Tuning a nanobody against a bacterial ribosomal subunit interface protein

The target is a bacterial ribosomal subunit interface protein, or possibly one domain of it. The site is a mostly helical surface with an adjoining loop, where acidic and basic side chains sit among tyrosines and other uncharged residues.

Target sequence: MNIIVSTDHNIEGSAELNTYIESSLSENFERFKGALTRIEVHISDKNGKKAGGSDKHCLLEARVANHQPIVVSHDAETVYKAIDTASDKLLRALDNMAGKMTNHTSPKDLYVEEPSELDEDDI

Starting nanobody: EVQLVESGGGLVQPGGSLRLSCVGSGRTFSSYSVGWYRQAPGQEPEFLARIYKLGATEYADSVKGRFTISRDLAKSTVYLQMDYLKPEDTAVYYCNADSAYYGDDAWGQGTQVTVSS

Backbone model:
């Protein structure tokens, strides 16, 4: 499976960050390597503001054999937290897809268009 | 769902050290990122440190070089080693375990740290 990482120029420490992202995704998604062909990672920072809010954005797009791509995203205060949480959302989406395929479920749940309200855990 | 218990707080003199522990139960701790926060009376909560699932660590600038986060996954425990403590470090310290896979965002009850001569 190919992992493609794209970060905004605002993001410091990108060499170490890219290594962490590649290792994290390879390990977390190893059990899906038969179905996943590619994961694209997009890391960005909101204009003009630093930490102190959820200003780091991570988007993951997973290319799944014979399926529409799965897209998840998360905003967080740090890049590591954004990628960590988005990875969990993708992992959960892939597990749900696998369960639905074996249980003849409705097909529309394999596609996540926006930052998910599914897993919003803030009070 | 994961449950967290902090311990290791107490009274210490300036320049002293403490090690906080956060013990998780109910779910495998390796599926969580775990962080430490603190809150003094009348102040907003402050992020201190976090250890992510594959071991990357982050620190707030205010504690970098003095505090060290670590973990022992076999014991389902995350530690915060605090060295060179200052009166400004006086607060209730909380651990947080987060997993979007499980939908958990769990907090412990907190442990008091007081740095005073």

Residues are numbered sequentially along each chain, not by an antibody scheme. The nanobody starts with its CDR2 loop around the target's Tyr20, Tyr80, Lys81 and Asp84, and its CDR3 loop reaching toward the target's Asp88 and Asp95. All structures and binding effects here are model predictions, so experiments could tell a different story.

A script picks the mutations, all in the nanobody. Each variant is built on the current lead, the best design so far, and compared with it.

1. The first variant combines R50K, S99N and D105T. The nanobody's Arg50 sits near the target's like-charged Lys81, Ser99 grazes the target's Asp88, and Asp105 has no steady partner. Judged against the starting design, the trio is predicted to confer greatly diminished binding. No reliable pose emerges, and the sparse original contacts don't explain why. The starting design stays the lead.

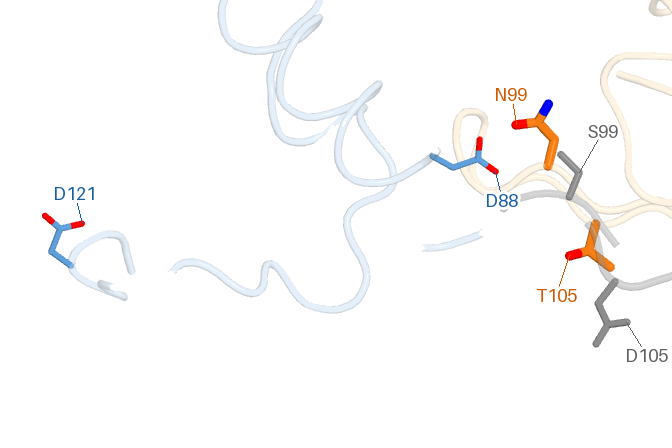
S99N and D105T with the target's Asp88 and Asp121, showing old side chains in gray, new ones in orange and target residues in blue. Dashes in these pictures mark polar contacts in a single prediction; the text counts only contacts that most of the models share.

2. Next come Y52F, A100Y and Y101H. The nanobody's Tyr52 packs against the target's Tyr80, Lys81 and Asp84 and hydrogen-bonds to Thr78 and the Lys81 backbone. Ala100 rests on the target's Asp88, while Tyr101 lies across Asp88, Leu91, Arg92 and Asp95, hydrogen-bonding to the last. The variant's predicted affinity sinks far below the current lead's, with no dependable pose. Losing two tyrosine hydroxyls could be responsible, as could crowding at position 100.

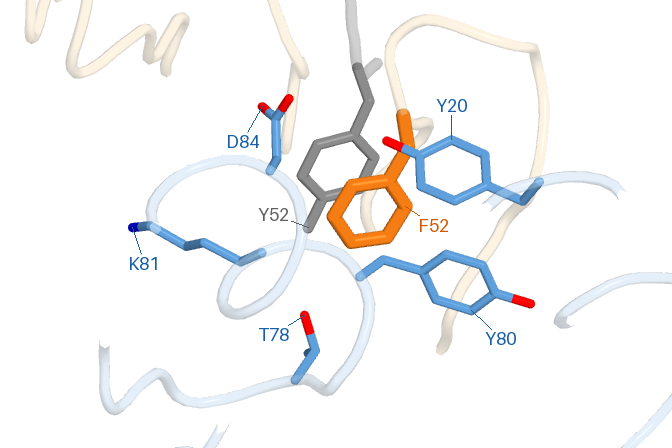
Y52F with the target's Tyr20, Thr78, Tyr80, Lys81 and Asp84.

3. This variant carries K53P, A100G and Y101V. The nanobody's Lys53 forms salt bridges with the target's Asp84 and Asp88, Ala100 hydrogen-bonds to Asp88 through its backbone, and Tyr101 reaches Asp95. If these mutations go ahead, the current lead is expected to remain much the better binder. The model cannot settle on a complex. Proline has no charge, glycine loosens the loop and valine is short, so any of the three could weaken the hold on this acidic stretch.

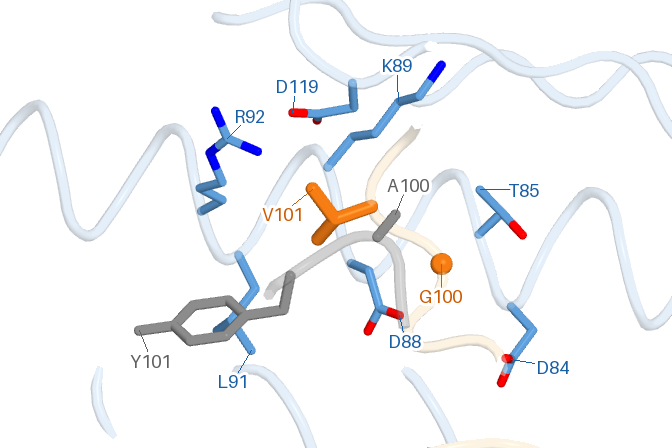
Y101V and A100G, overlaid on the lead's pose, near the target's Asp88, Leu91 and Arg92.

4. A56V is paired with G103R. The nanobody's Ala56 packs on the target's Tyr20 and Tyr80, and Gly103 has no lasting contact. Against the current lead, the pair confers improved binding in the model. Val56 keeps both tyrosine contacts, Arg103 brushes the target's Asp109, and the nanobody's Arg50 now packs on the target's Lys81. Valine plausibly covers more of the aromatic rings, though arginine's charge may also suit this acid-rich target. Both mutations enter the lead.

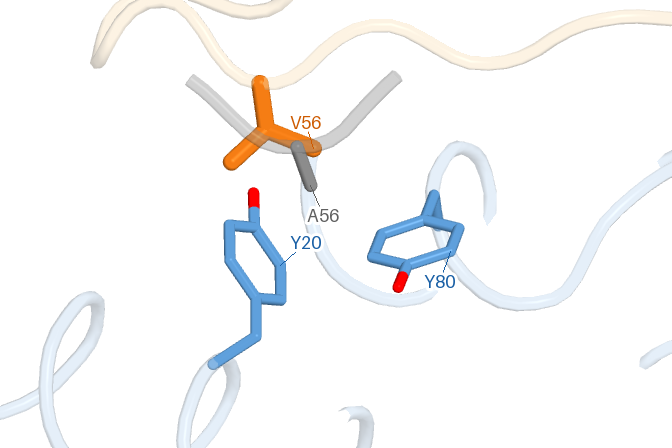
A56V with the target's Tyr20 and Tyr80.

5. R50I, Y52W and Y102W arrive together. The nanobody's Arg50 leans on the target's Lys81, Tyr52 nestles against Tyr80, Lys81 and Asp84, and Tyr102 has no regular partner. Predicted affinity falls far below the current lead's, and no credible pose is found. Tryptophan may fit poorly where tyrosine sat, but the other mutations cannot be cleared.

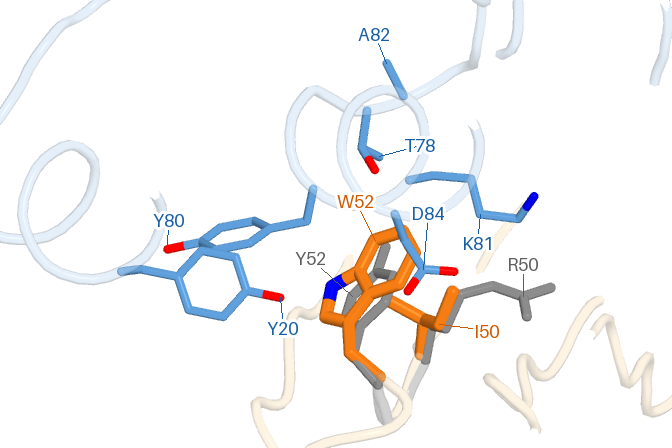
Y52W and R50I, overlaid on the lead's pose, near the target's Tyr80, Lys81 and Asp84.

6. K53R and A100D alter two nanobody residues that share the target's Asp88. Lys53 bridges it and Asp84, while Ala100 packs against it. With these in place, the current lead is predicted to be the better binder by a wide margin. The variant has no trustworthy pose. Arginine preserves the positive charge, so an aspartate beside Asp88 is the more obvious suspect, although neither is tested alone.

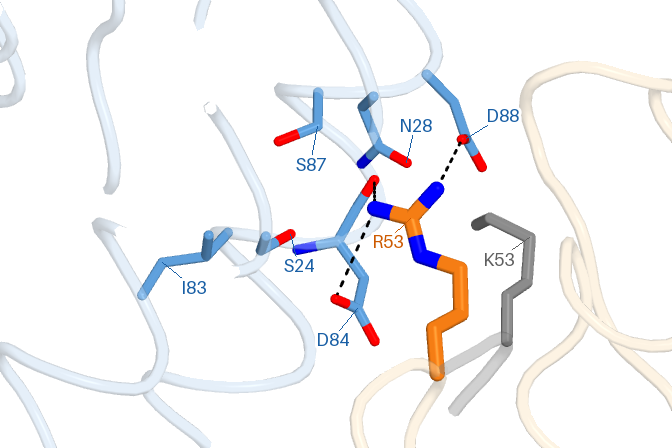
K53R with the target's Asp84, Ser87 and Asp88.

7. S33E is a single mutation in CDR1, where the nanobody's serine lightly touches the target's Lys81 and Asp84. Judged against the current lead, it confers diminished predicted binding. Glu33 packs on Lys81 and forms a salt bridge with it, and the nanobody's Tyr52 regains a hydrogen bond to the target's Thr78. But Glu33 also lies close to Asp84, which loses its salt bridge with the nanobody's Lys53. The new ion pair apparently costs more than it earns, and the lead keeps serine.

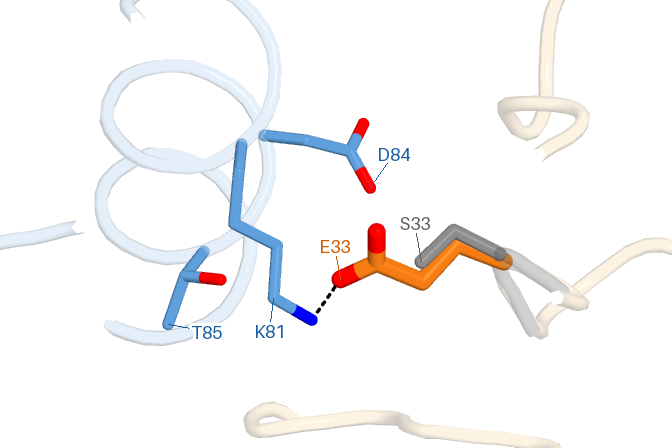
S33E with the target's Lys81, Asp84 and Thr85.

8. Y52I, L54T and E58I all fall in CDR2. The nanobody's Tyr52 packs on the target's Tyr80, Lys81 and Asp84, Leu54 on Ser24 and Glu27, and Glu58 on Thr78 and Tyr80, with a hydrogen bond to Thr78. The variant's computed affinity drops far beneath the current lead's. The pose shifts, leaving Ile52 and Thr54 just skimming the target's Tyr20, while Ile58 keeps the packing without the hydrogen bond. Even CDR3 suffers, as Ala100 lets go of the target's Asp88 and Tyr101 stops packing on Asp95. CDR2 seems to help position the whole interface.

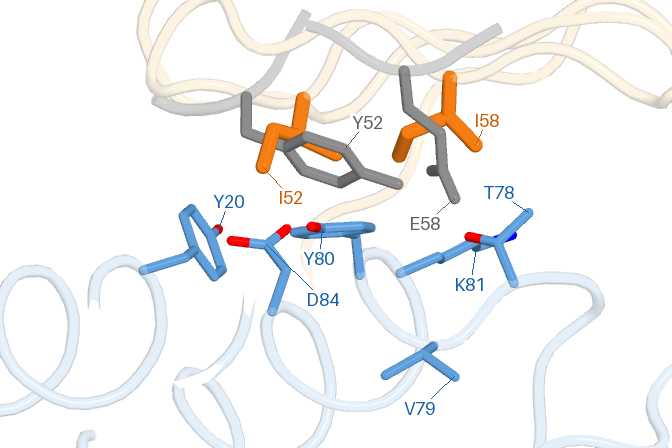
Y52I and E58I with the target's Tyr20, Thr78, Tyr80, Lys81 and Asp84.

9. A100K comes with Y102S. The nanobody's Ala100 sits against the target's Asp88, and Tyr102 makes no steady contact. If the pair goes ahead, the current lead is expected to bind far better than the variant. No convincing complex forms, even though lysine complements Asp88 in charge. Position 100 may have little room, or Tyr102 may support the loop's shape.

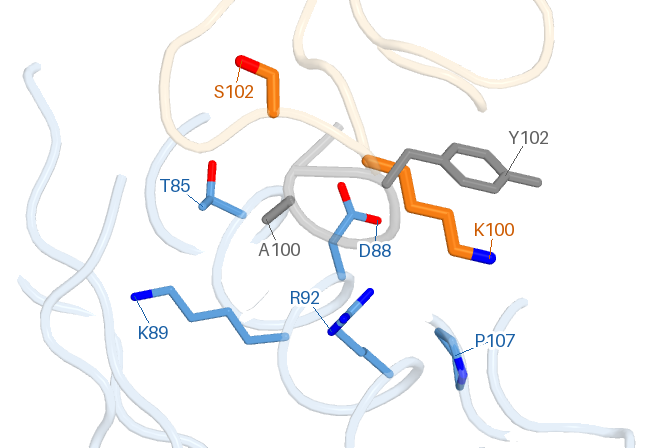
A100K and Y102S, overlaid on the lead's pose, near the target's Asp88, Lys89 and Arg92.

10. This variant has K53R, V56I and A100N. The nanobody's Lys53 pairs with the target's Asp84 and Asp88, Val56 touches Tyr20 and Tyr80, and Ala100 meets Asp88. Relative to the current lead, the set confers sharply reduced modelled binding, with no reliable pose. Every replacement for Ala100, larger or smaller, has accompanied a steep drop. That suggests a snug fit, although other mutations have always come along, twice including K53R.

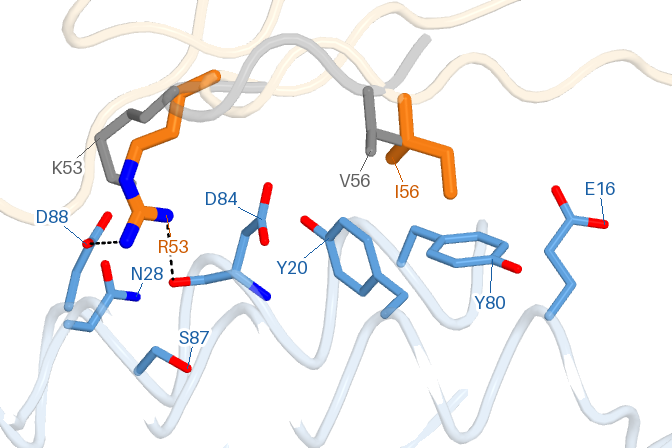
K53R and V56I with the target's Tyr20, Tyr80, Asp84 and Asp88.

11. L54M is combined with Y101I. The nanobody's Leu54 lies on the target's Ser24 and Glu27. Tyr101 covers the target's Asp88, Leu91, Arg92 and Asp95, hydrogen-bonding to Asp95 and, through the backbone, to Arg92. Predicted affinity lands far below the current lead's, and the docking becomes uncertain. Methionine is a mild substitute for leucine, so suspicion falls on losing the tyrosine's ring and hydroxyl.

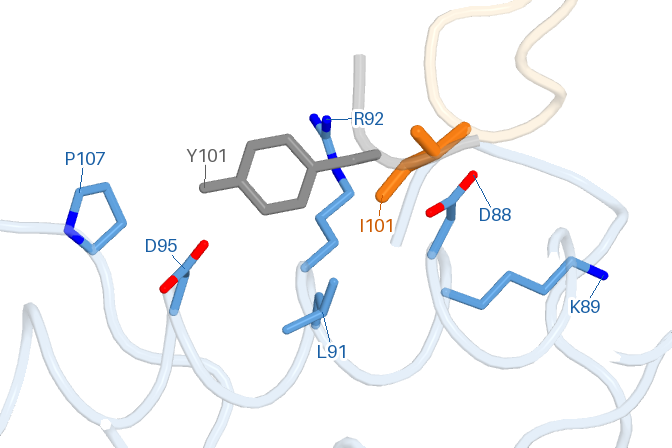
Y101I with the target's Asp88, Leu91, Arg92 and Asp95.

12. Y101F removes just the hydroxyl from the nanobody's Tyr101, the residue hydrogen-bonded to the target's Asp95. If it goes ahead, the current lead is predicted to be by far the stronger binder. The model finds no dependable pose despite the intact ring. This isolated change suggests that the hydroxyl's bond to Asp95 anchors CDR3. It fits the earlier variants too, since valine and isoleucine cannot donate that bond and histidine is probably too short.

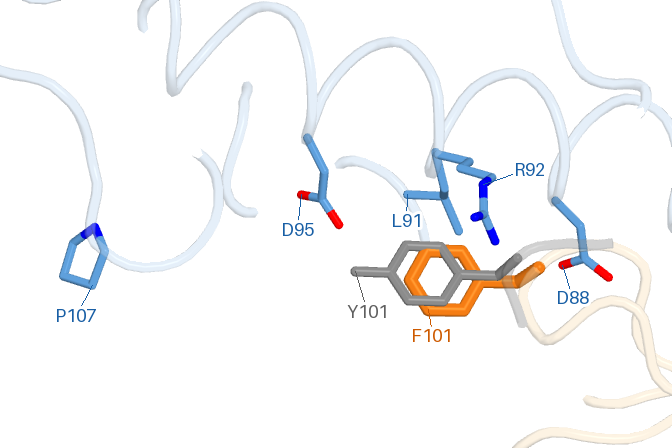
Y101F with the target's Asp88, Leu91, Arg92 and Asp95.

13. S99N returns on its own, replacing a nanobody serine that grazes the target's Asp88. Judged against the current lead, it confers improved predicted binding. Asn99 still only grazes Asp88, but the nanobody's Tyr37 now packs on the target's Glu77, and its Asp98 hydrogen-bonds to the target's Thr85. Meanwhile, Val56 loses its packing on the target's Tyr80, and Tyr101 its packing on Asp88. The benefit looks indirect, perhaps from a reshaped CDR3. S99N joins the lead, which hints that R50K or D105T caused the first variant's drop, albeit in a different background.

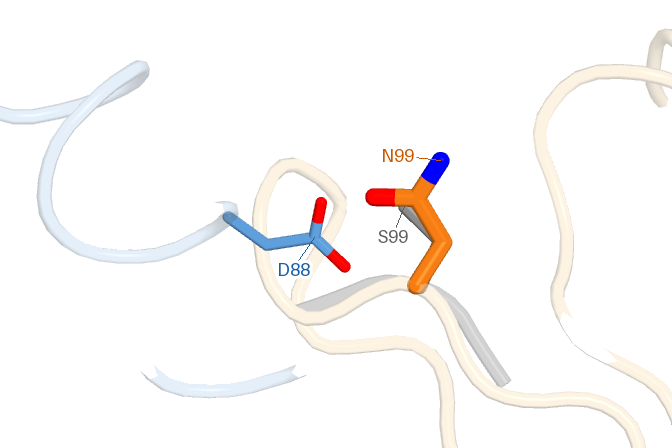
S99N with the target's Asp88.

14. L54K, E58W and D98T follow. The nanobody's Leu54 contacts the target's Ser24 and Glu27, and Glu58 contacts Thr78 and Tyr80. Asp98 hydrogen-bonds to the target's Thr85 while sitting near the like-charged Asp84 and Asp88. The variant's expected affinity sinks far below the current lead's, without a settled pose. Any relief of repulsion seems outweighed, possibly by tryptophan's bulk or by lost hydrogen bonds to the two threonines.

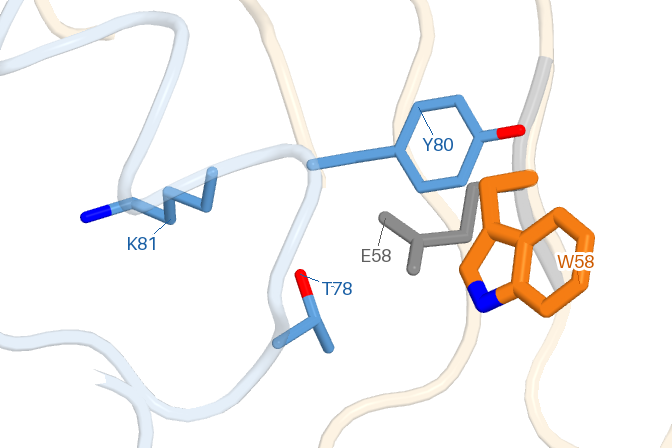
E58W, overlaid on the lead's pose, with the target's Thr78, Tyr80 and Lys81.

15. Here the mutations are S33N, R50Y and Y101H. The nanobody's Ser33 now hydrogen-bonds to the target's Asp84, Arg50 packs on Lys81, and Tyr101 holds Leu91, Arg92 and Asp95. Should these go ahead, the current lead is predicted to remain far superior as a binder. No clear binding mode appears. Given Y101F, losing the tyrosine could be enough, so this says little about the other positions.

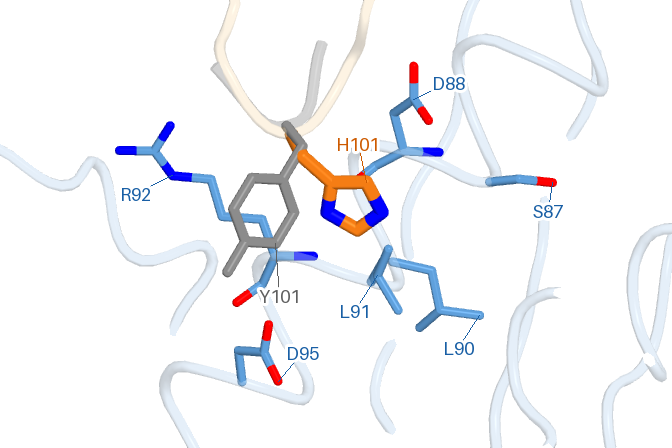
Y101H, overlaid on the lead's pose, near the target's Leu91, Arg92 and Asp95.

16. S33A and K53Q change the nanobody's serine that hydrogen-bonds to the target's Asp84 and its lysine that forms a salt bridge with Asp88. Compared with the current lead, they confer much weaker computed binding. Ala33 and Gln53 make only glancing contacts and the pose moves, costing Tyr37 its packing on the target's Glu77 and Asp98 its bond to Thr85. The target's aspartates likely need a hydrogen-bond donor and a positive charge opposite them.

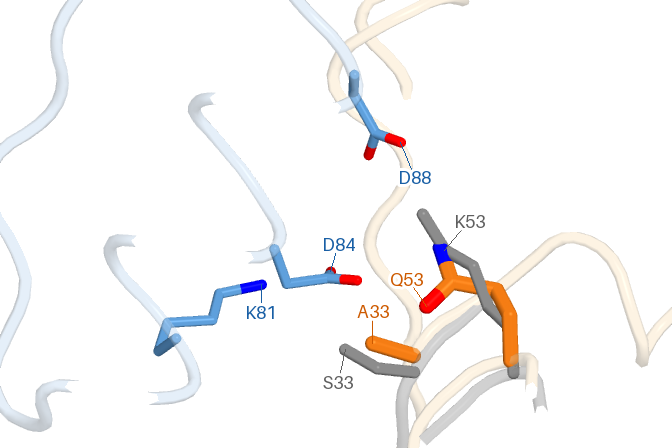
K53Q and S33A with the target's Lys81, Asp84 and Asp88.

17. S33L, R50N and D98S replace nanobody residues that touch the target's Asp84, Lys81 and Thr85, respectively. Predicted affinity falls far short of the current lead's. In a shifted pose, Leu33 packs on Lys81 without bonding to Asp84, Asn50 scarcely reaches Lys81, and Ser98 has no steady contact. The nanobody's Tyr37 also releases the target's Glu77. Two like-charge pairings are gone, but the contacts lost with them apparently matter more.

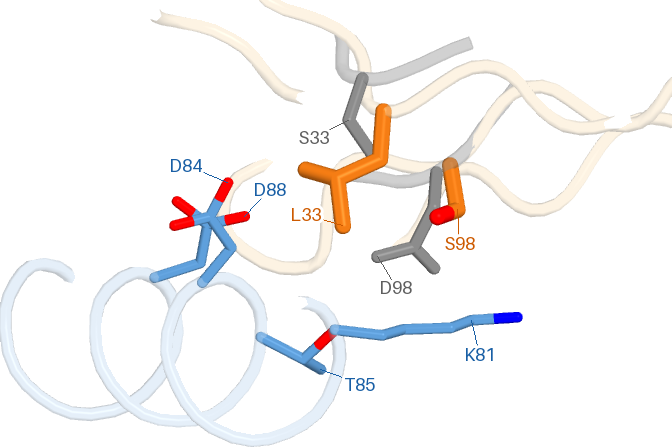
D98S and S33L with the target's Lys81, Asp84, Thr85 and Asp88.

18. L54Q, V56F and D104E are made together. The nanobody's Leu54 packs on the target's Ser24 and Glu27, Val56 packs on Tyr20, and Asp104 has no steady partner. If they go ahead, the current lead is predicted to be outperformed as a binder. Phe56 reaches both Tyr20 and Tyr80, and the nanobody's Asp98 gains packing on the target's Lys81. Gln54 touches the target only lightly, and Glu104 remains free. An aromatic ring against two tyrosines is the likeliest explanation, though it is not isolated. All three are kept.

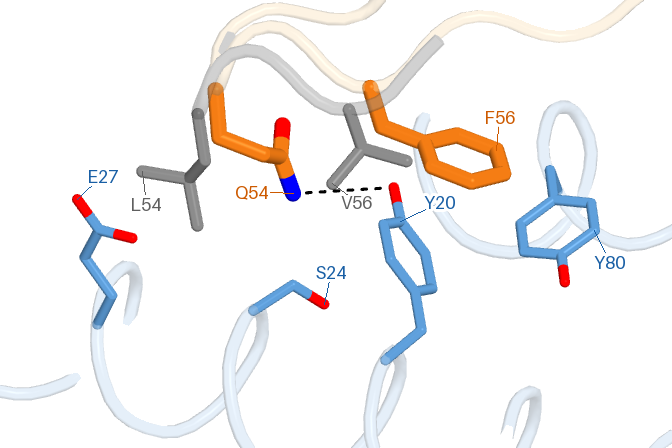
L54Q and V56F with the target's Tyr20, Ser24, Glu27 and Tyr80.

That variant is the best overall. It differs from the start by L54Q, A56F, S99N, G103R and D104E, and is predicted to bind far better, with a confidently modelled interface.

Final nanobody: EVQLVESGGGLVQPGGSLRLSCVGSGRTFSSYSVGWYRQAPGQEPEFLARIYKQGFTEYADSVKGRFTISRDLAKSTVYLQMDYLKPEDTAVYYCNADNAYYREDAWGQGTQVTVSS

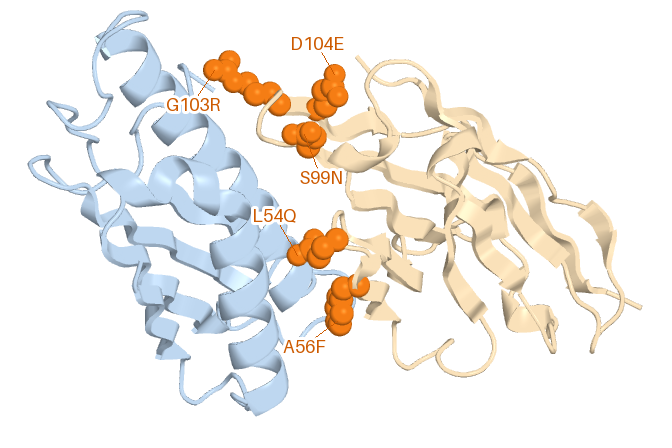
The final complex, with the target in pale blue, the nanobody in pale orange and side chains that differ from the start as orange spheres.

So what does this target want? The predictions most clearly favor tyrosine at nanobody position 101, with its ring on the target's Leu91 and Arg92 and its hydroxyl available to Asp95. Opposite the target's Asp84 and Asp88, they favor a small hydrogen-bond donor at 33, lysine at 53 and a compact alanine at 100. Around the target's Tyr20 and Tyr80, they favor aromatic packing from the nanobody's Tyr52 and Phe56, with Glu58 bonding to the target's Thr78. The framework's Tyr37 and Phe47 cover the target's Glu77, and asparagine at 99 seems to help indirectly. Apart from positions 33, 99 and 101, these preferences rest on contacts and combined mutations.

The predictions argue against removing the hydroxyl at 101, adding an acid beside the target's aspartates, or changing the size of residue 100. They also caution against tidying away every like-charge pair, since the nanobody's Arg50 and Asp98 both make contacts despite their neighbors, and no variant replacing either is predicted to bind better.